Researcher: This site on CB1 cannabinoid receptor-interacting protein 1, from a gastropod, poses a mixed chemical problem: a cluster of lysines and arginines lies beside a loop bearing a tryptophan. A minibinder has to accommodate both charge and an aromatic ring.

The target sequence is: MENFKVTFSIKRQDTDEPVVHKVDGQRFARCHTVKLNVNTTYTINITIRPELVLRGLHIQGEKLEFTRIKPDKIEDDGSRFQAAWTSTGCTINKSGDRKDIVVLLEFDNLITMTTSIQVKFYEDKESNHAKWGNPLHTIEYDCGVKEGQTFVDIIKEKYF

The starting binder is: NQQQLQQALAEEQESLAMLREISRDYRKALRRGSSQAEIEDIASDYENVLGLYRRRRAAYLAAQ

The predicted pose of the binder on its target:
Amino acid sequence: MENFKVTFSIKRQDTDEPVVHKVDGQRFARCHTVKLNVNTTYTINITIRPELVLRGLHIQGEKLEFTRIKPDKIEDDGSRFQAAWTSTGCTINKSGDRKDIVVLLEFDNLITMTTSIQVKFYEDKESNHAKWGNPLHTIEYDCGVKEGQTFVDIIKEKYF
Amino acid sequence: NQQQLQQALAEEQESLAMLREISRDYRKALRRGSSQAEIEDIASDYENVLGLYRRRRAAYLAAQ
């Protein structure tokens, strides 16, 4: 089994502020809910440690253009990729509901990673309600690929 | 250092302001007869921000 770590971060492009999340307990399929706005452009950062090449990034079925970002520190043994994503076509959640957004990462050798993020969408420009929560700096995924497997197993998922 | 202390205080105050806003929204929702699901969402927001405020206050006091 080959083990590696993937991080996913999402910030508003216009303000460079992290989005927020909250602990929703066991009311929904996932314990954490991320708060996003509709019709809003976000900066997505993906890191992979140890370094792997990213071949594709999809959010909600949209293939995103991304660029590799040089490491901030010379001792950094990972790779970092950055993209922009706009929540086009996403709609505001009904009261008490949650939606998922699906993130797909493609690596070398046809290996893929799929993860879902539980979301509540708010009106664009309605920044107060969407900011009520804990700043979300990163979602960290402990990942493994078994010999012969083309799908990534997500062993552990942590919100920071 | 002084910059770190000022940042910690600003973050604590931001969280406190959010608690006031959420409390106001909670009272508005009750007055309007909002659904139980909406009331629970606002209460959940309050509980999460309260935890954040307590953590930021502890960080500020530790940096003093």

Modeller: All structures and outcomes here are predictions, so experiments could show something different. The binder's first helix gathers M18, E21, I22 and D25 around target W132. Its second presents E40, D41 and D45 to target K22, R27, K35, R98 and K120. Each trial modifies the incumbent, the best design so far.

Researcher: Do M to L at position 18 and N to K at position 48 enhance binding?

Modeller: No, predicted binding falls sharply, and no reliable pose emerges. Binder M18 had rested on target W132, while N48 hydrogen-bonded to target N134 and the V23 backbone. Lysine might be repelled by target K22, but either substitution could be responsible.

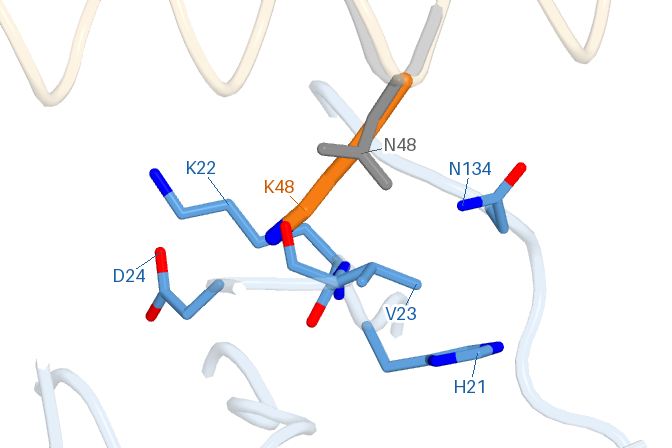
N to K at position 48, overlaid on the incumbent's pose near target K22, V23 and N134, with the old side chain gray, the new orange and target residues blue. These views use one predicted model apiece and draw its polar contacts as dashes; the discussion ignores those that don't recur across predictions.

Researcher: With I to A at position 22 and E to D at position 40, would the binder hold on more firmly?

Modeller: No, far less firmly in the model, which cannot place it confidently. Both side chains shorten, possibly costing I22's packing on target W132, E40's salt bridge to target R27, or both.

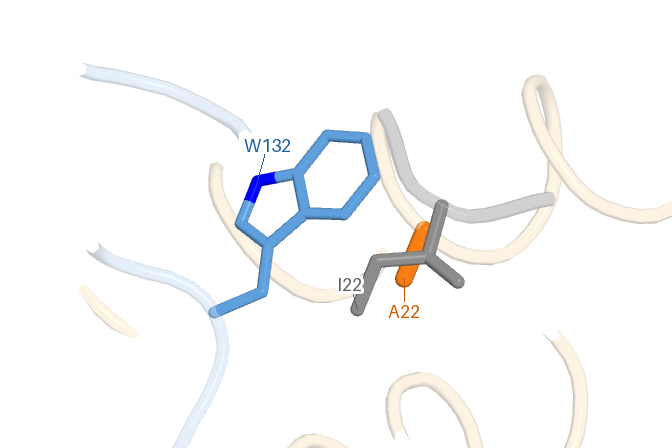
I to A at position 22, overlaid on the incumbent's pose beside target W132.

Researcher: Does it bind better with N to S at position 48 and R to M at position 54?

Modeller: No, it is predicted to bind about the same, so the incumbent stays. Serine still touches target K22 but loses asparagine's hydrogen bonds, suggesting they are dispensable here. Binder L52 gains contact with target N134, and position 54 has no steady partner either way.

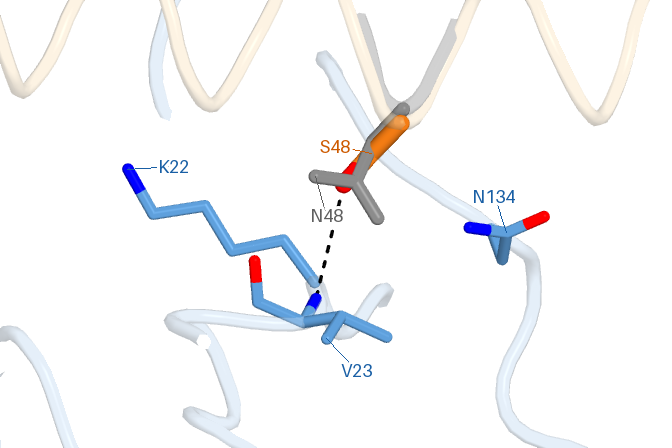
N to S at position 48, with target K22, V23 and N134.

Researcher: Does D to E at position 25 leave binding intact?

Modeller: Yes, and predicted binding improves, making this the incumbent. The extra methylene apparently lets this first-helix residue reach target H129 while keeping its charge and its contact with W132.

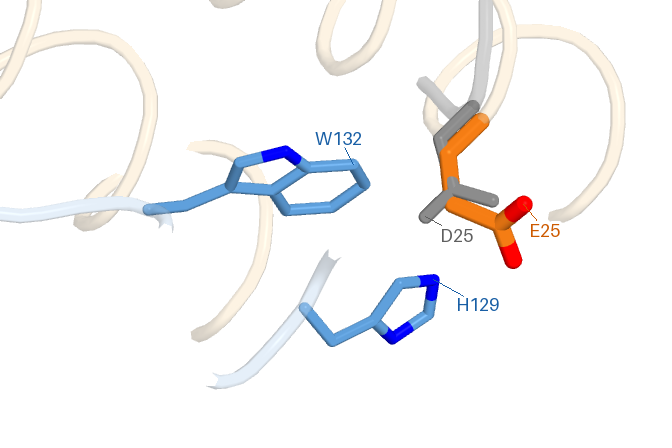
D to E at position 25, with target H129 and W132.

Researcher: How do E to K at position 25 and V to L at position 49 affect the bound state?

Modeller: The modelled complex is strongly destabilised, with no dependable pose. Lysine reverses the charge beside target H129 and W132, and leucine enlarges a second-helix residue already against W132. This trial cannot separate them.

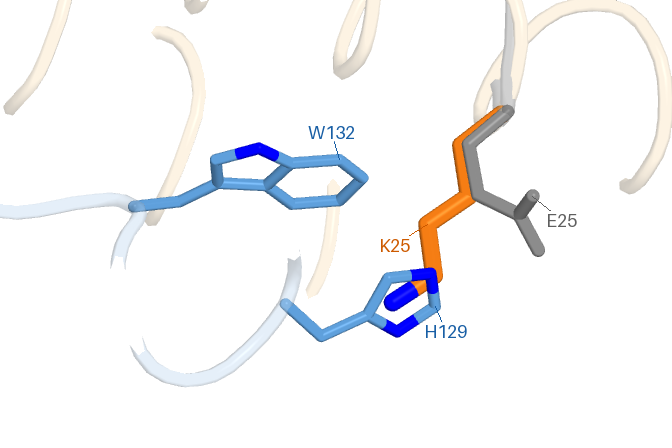
E to K at position 25, overlaid on the incumbent's pose near target H129 and W132.

Researcher: Would D to E at position 41 and D to F at position 45 hurt binding?

Modeller: Yes, they are predicted to hurt badly, leaving the pose uncertain. Binder D41 had formed salt bridges with target R27, R98 and K120, and D45 with K22 and K35. Lengthening one acid and removing the other probably disrupts that network.

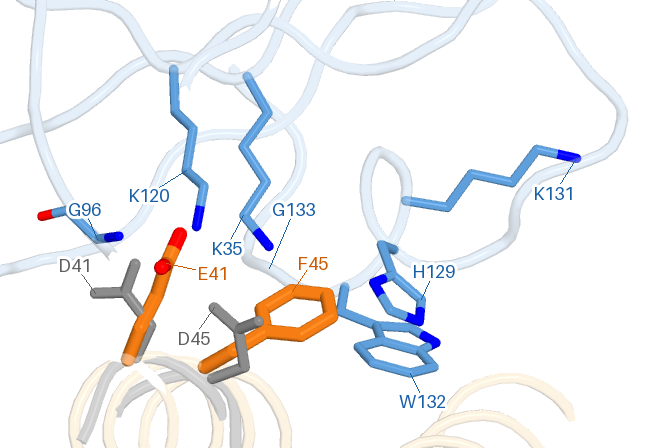
D to E at position 41 and D to F at position 45, overlaid on the incumbent's pose near target K35, K120 and W132.

Researcher: Does E to K at position 21 enhance binding?

Modeller: No, it greatly reduces predicted binding, and no convincing pose remains. The glutamate had lain against target W132 and hydrogen-bonded to it. Lysine cannot accept a hydrogen bond, and its charge probably suits this basic surface poorly.

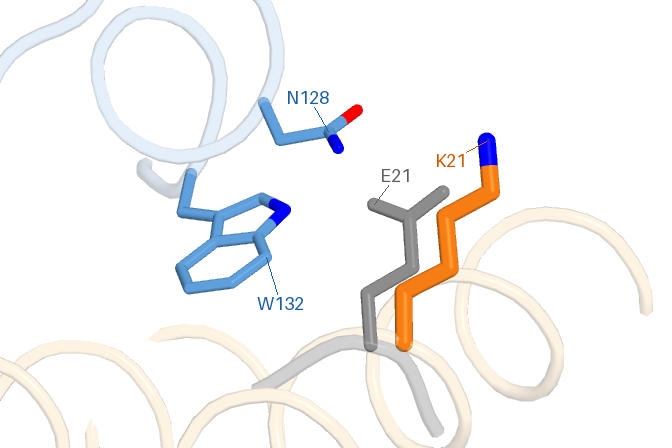
E to K at position 21, with target N128 and W132.

Researcher: Would D to E at position 45, alone, give a firmer hold?

Modeller: No, the predicted hold is far weaker, without a trustworthy pose. The charge is unchanged, so I infer that length matters: aspartate fits against target W132 while reaching K22 and K35, and glutamate may overshoot.

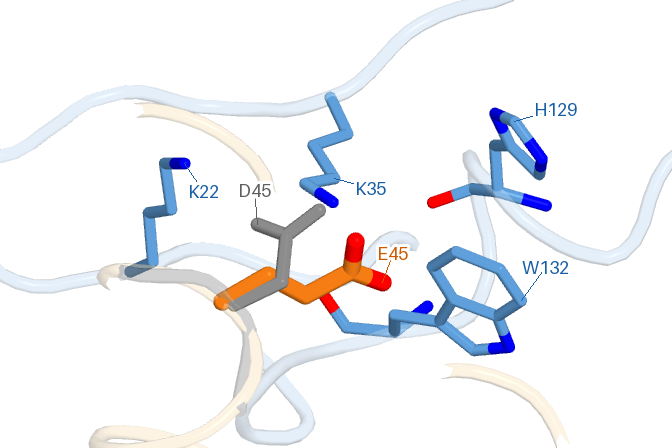
D to E at position 45, overlaid on the incumbent's pose near target K22, K35 and W132.

Researcher: Is binding better with N to Y at position 48?

Modeller: No, it is computed to be worse. Tyrosine lies against target K22, V23, G133 and N134 without asparagine's hydrogen bonds. Binder L52 and R56 gain contacts with N134, but binder D41, S44 and V49 lose contacts with target K22, D24 and W132, respectively. Since serine was tolerated, bulk is the likelier problem.

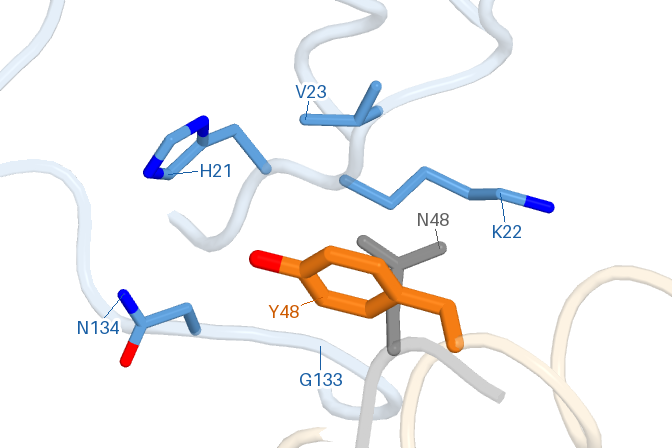
N to Y at position 48, with target K22, V23, G133 and N134.

Researcher: Does E to R at position 25 leave binding intact?

Modeller: No, it severely impairs predicted binding, and the binder finds no clear pose. Together with the lysine variant, this suggests that positive charge is unwelcome beside target H129 and W132.

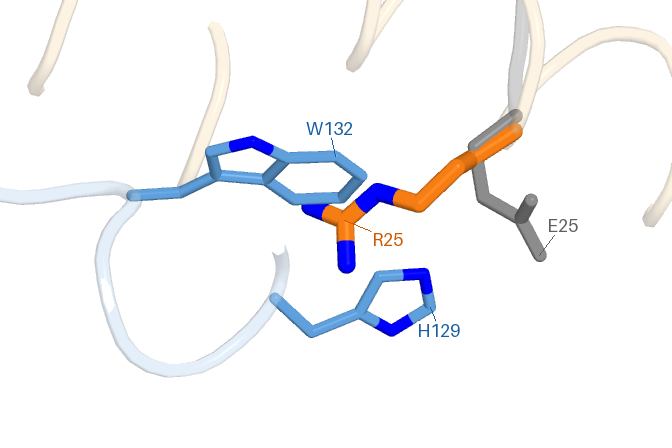
E to R at position 25, overlaid on the incumbent's pose near target H129 and W132.

Researcher: What do E to Y at position 25 and I to L at position 39 do to the bound state?

Modeller: They stabilise it in the model, and both enter the incumbent. Tyrosine keeps glutamate's contacts with target H129 and W132, plausibly offering their rings a broader surface, so negative charge seems unnecessary here. Position 39 has no lasting target contact before or after, though it could contribute indirectly.

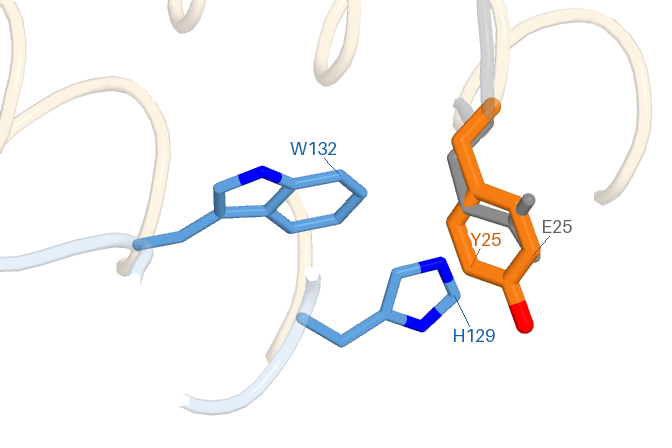
E to Y at position 25, with target H129 and W132.

Researcher: Would Q to A at position 36 and A to D at position 37 hurt binding?

Modeller: No, they should help, according to the prediction, and both are carried forward. Near the start of the second helix, A37 only grazed the target. D37 nestles against target S95 and G96 and makes a backbone hydrogen bond with R27, while binder E40 regains a salt bridge to R27. Position 36 has no steady contact, so aspartate is the likelier contributor, though it is not isolated.

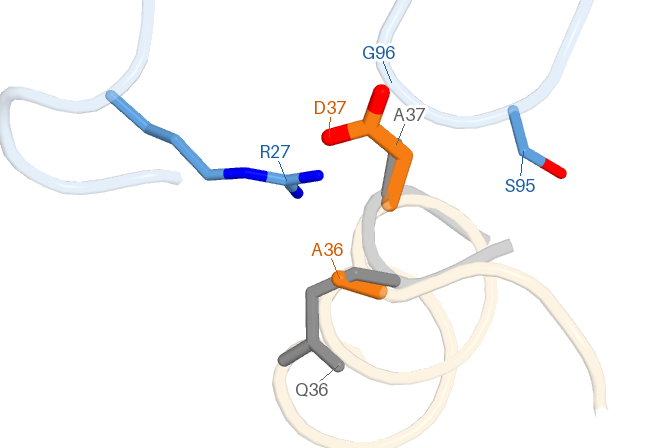
A to D at position 37 and Q to A at position 36, with target R27, S95 and G96.

Researcher: Does E to Q at position 40 enhance binding?

Modeller: No, it reduces predicted binding. Glutamine still lies against target R27 but cannot form the salt bridge, which points to charge mattering. Binder E38 also trades packing on target S95 for a backbone hydrogen bond.

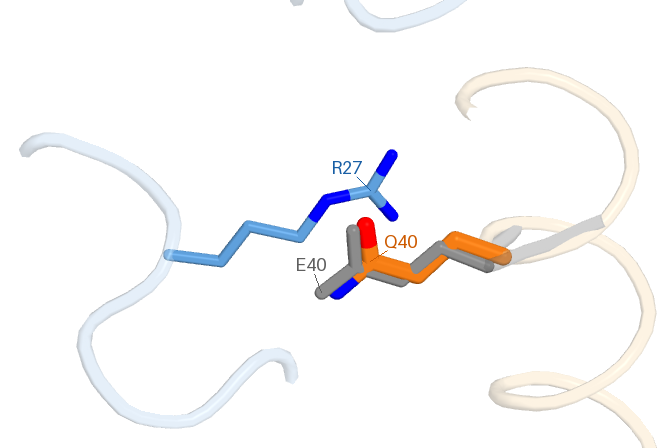
E to Q at position 40, with target R27.

Researcher: Would E to Q at position 40 with R to N at position 55 hold more firmly?

Modeller: No, less firmly than the incumbent in the model. Q40 now hydrogen-bonds to target R27, still without a salt bridge. The shorter N55 loses arginine's hydrogen bond to target N134, and binder V49 leaves target G133. Glutamine alone was already unfavorable, so position 55's share is unclear.

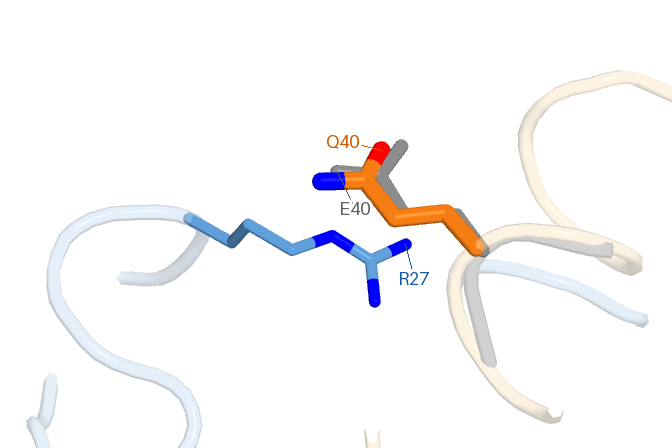
E to Q at position 40, with target R27.

Researcher: Does the binder do better with R to F at position 56?

Modeller: No, predicted binding is worse. This second-helix arginine only brushed target P135, and phenylalanine makes no consistent contact. The contacts do not explain the drop.

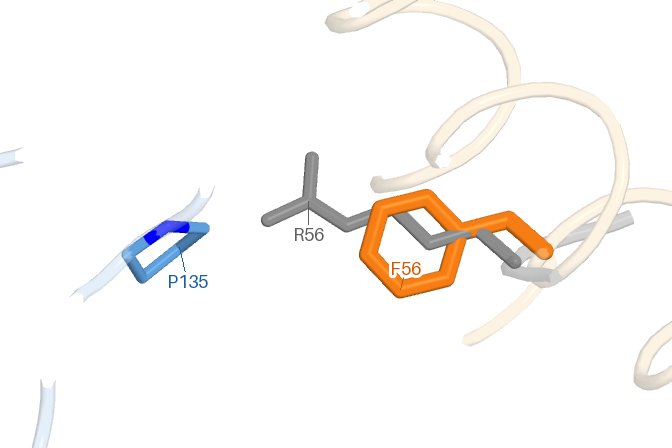
R to F at position 56, with target P135.

Researcher: Do E to I at position 40 and N to M at position 48 leave binding intact?

Modeller: No, they greatly impair predicted binding. Isoleucine touches target R27 without the salt bridge, while methionine spreads over target K22, V23, G133 and N134 without hydrogen bonds. Binder S44 and V49 lose target D24 and G133, respectively. Lost charge and added bulk may both contribute.

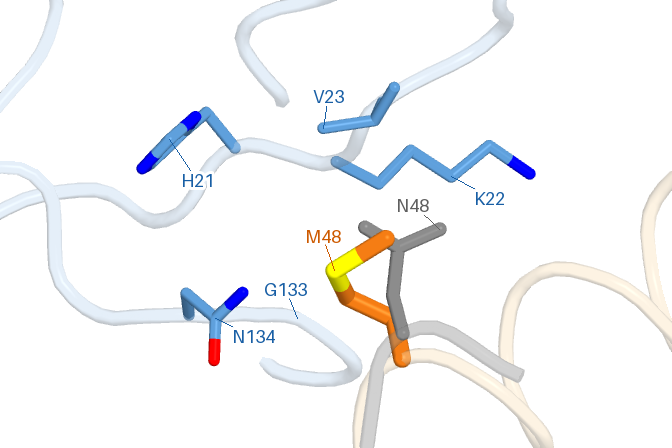
N to M at position 48, with target K22, V23, G133 and N134.

Researcher: How does E to G at position 40 affect the bound state?

Modeller: It is predicted to be destabilised. Glycine gives up the salt bridge, hardly meets target R27 and may loosen the helix. Binder E38 also slips off target S95.

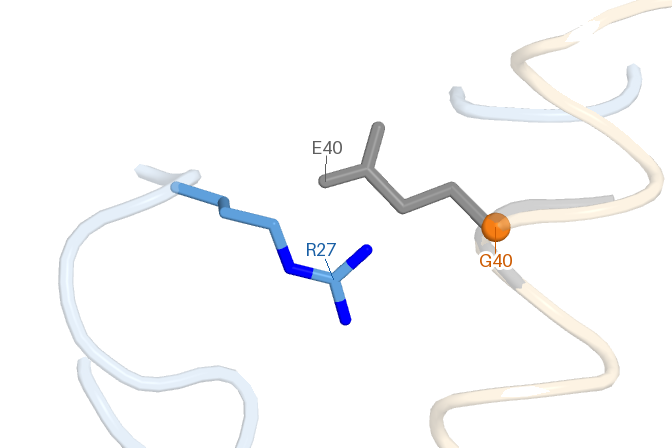
E to G at position 40, with target R27.

Researcher: Would V to Y at position 49 and R to S at position 55 hurt binding?

Modeller: Yes, severely, by prediction. Tyrosine keeps valine's contacts with target W132 and G133, but serine cannot reach N134. Despite some new contacts elsewhere, binder E21 loses its hydrogen bond to W132 and D37 leaves target G96. The ring may shift the binder, though neither substitution is isolated.

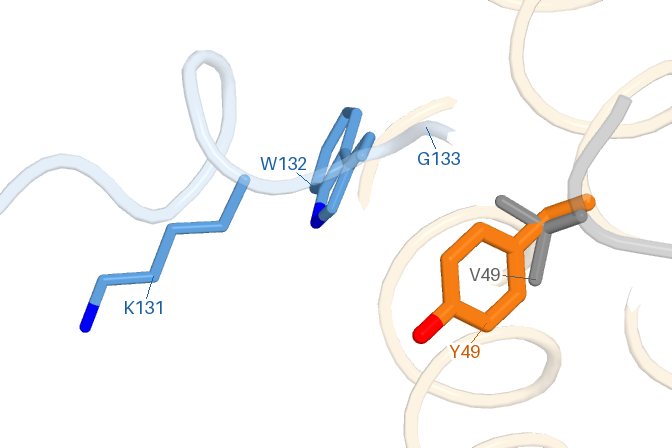
V to Y at position 49, with target K131, W132 and G133.

Researcher: Which design is best overall?

Modeller: The one carrying Y25, A36, D37 and L39, predicted to bind far better than the start, with a confidently modelled interface.

Its sequence is: NQQQLQQALAEEQESLAMLREISRYYRKALRRGSSADELEDIASDYENVLGLYRRRRAAYLAAQ

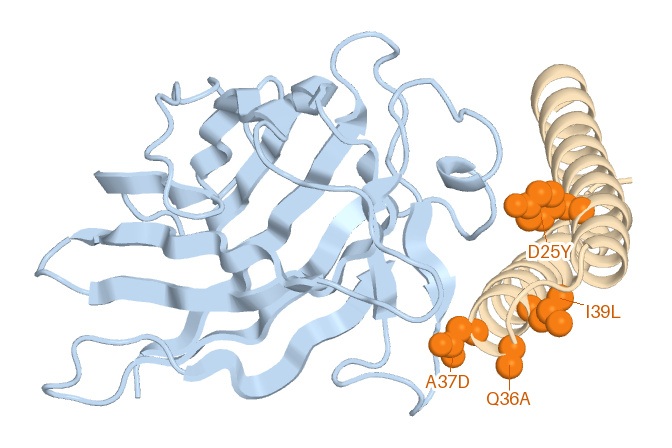
The final complex, with the target pale blue, the binder pale orange and side chains differing from the start as orange spheres.

Researcher: What does this target want from a binder?

Modeller: The predictions favor surrounding target W132 with the binder's hydrophobic M18, I22 and V49, hydrogen-bonding E21, and a residue at 25 that also reaches target H129, such as tyrosine or glutamate. For the basic cluster, they favor acids on the second helix: glutamate at 40, aspartate at 45, and probably aspartate at 37 and 41. Binder position 48 suits a small polar side chain, and arginines at 55 and 56 seem worth keeping. They disfavor positive charge at 21 or 25, neutralising 40, lengthening 45, and bulk at 48 or, less certainly, 49.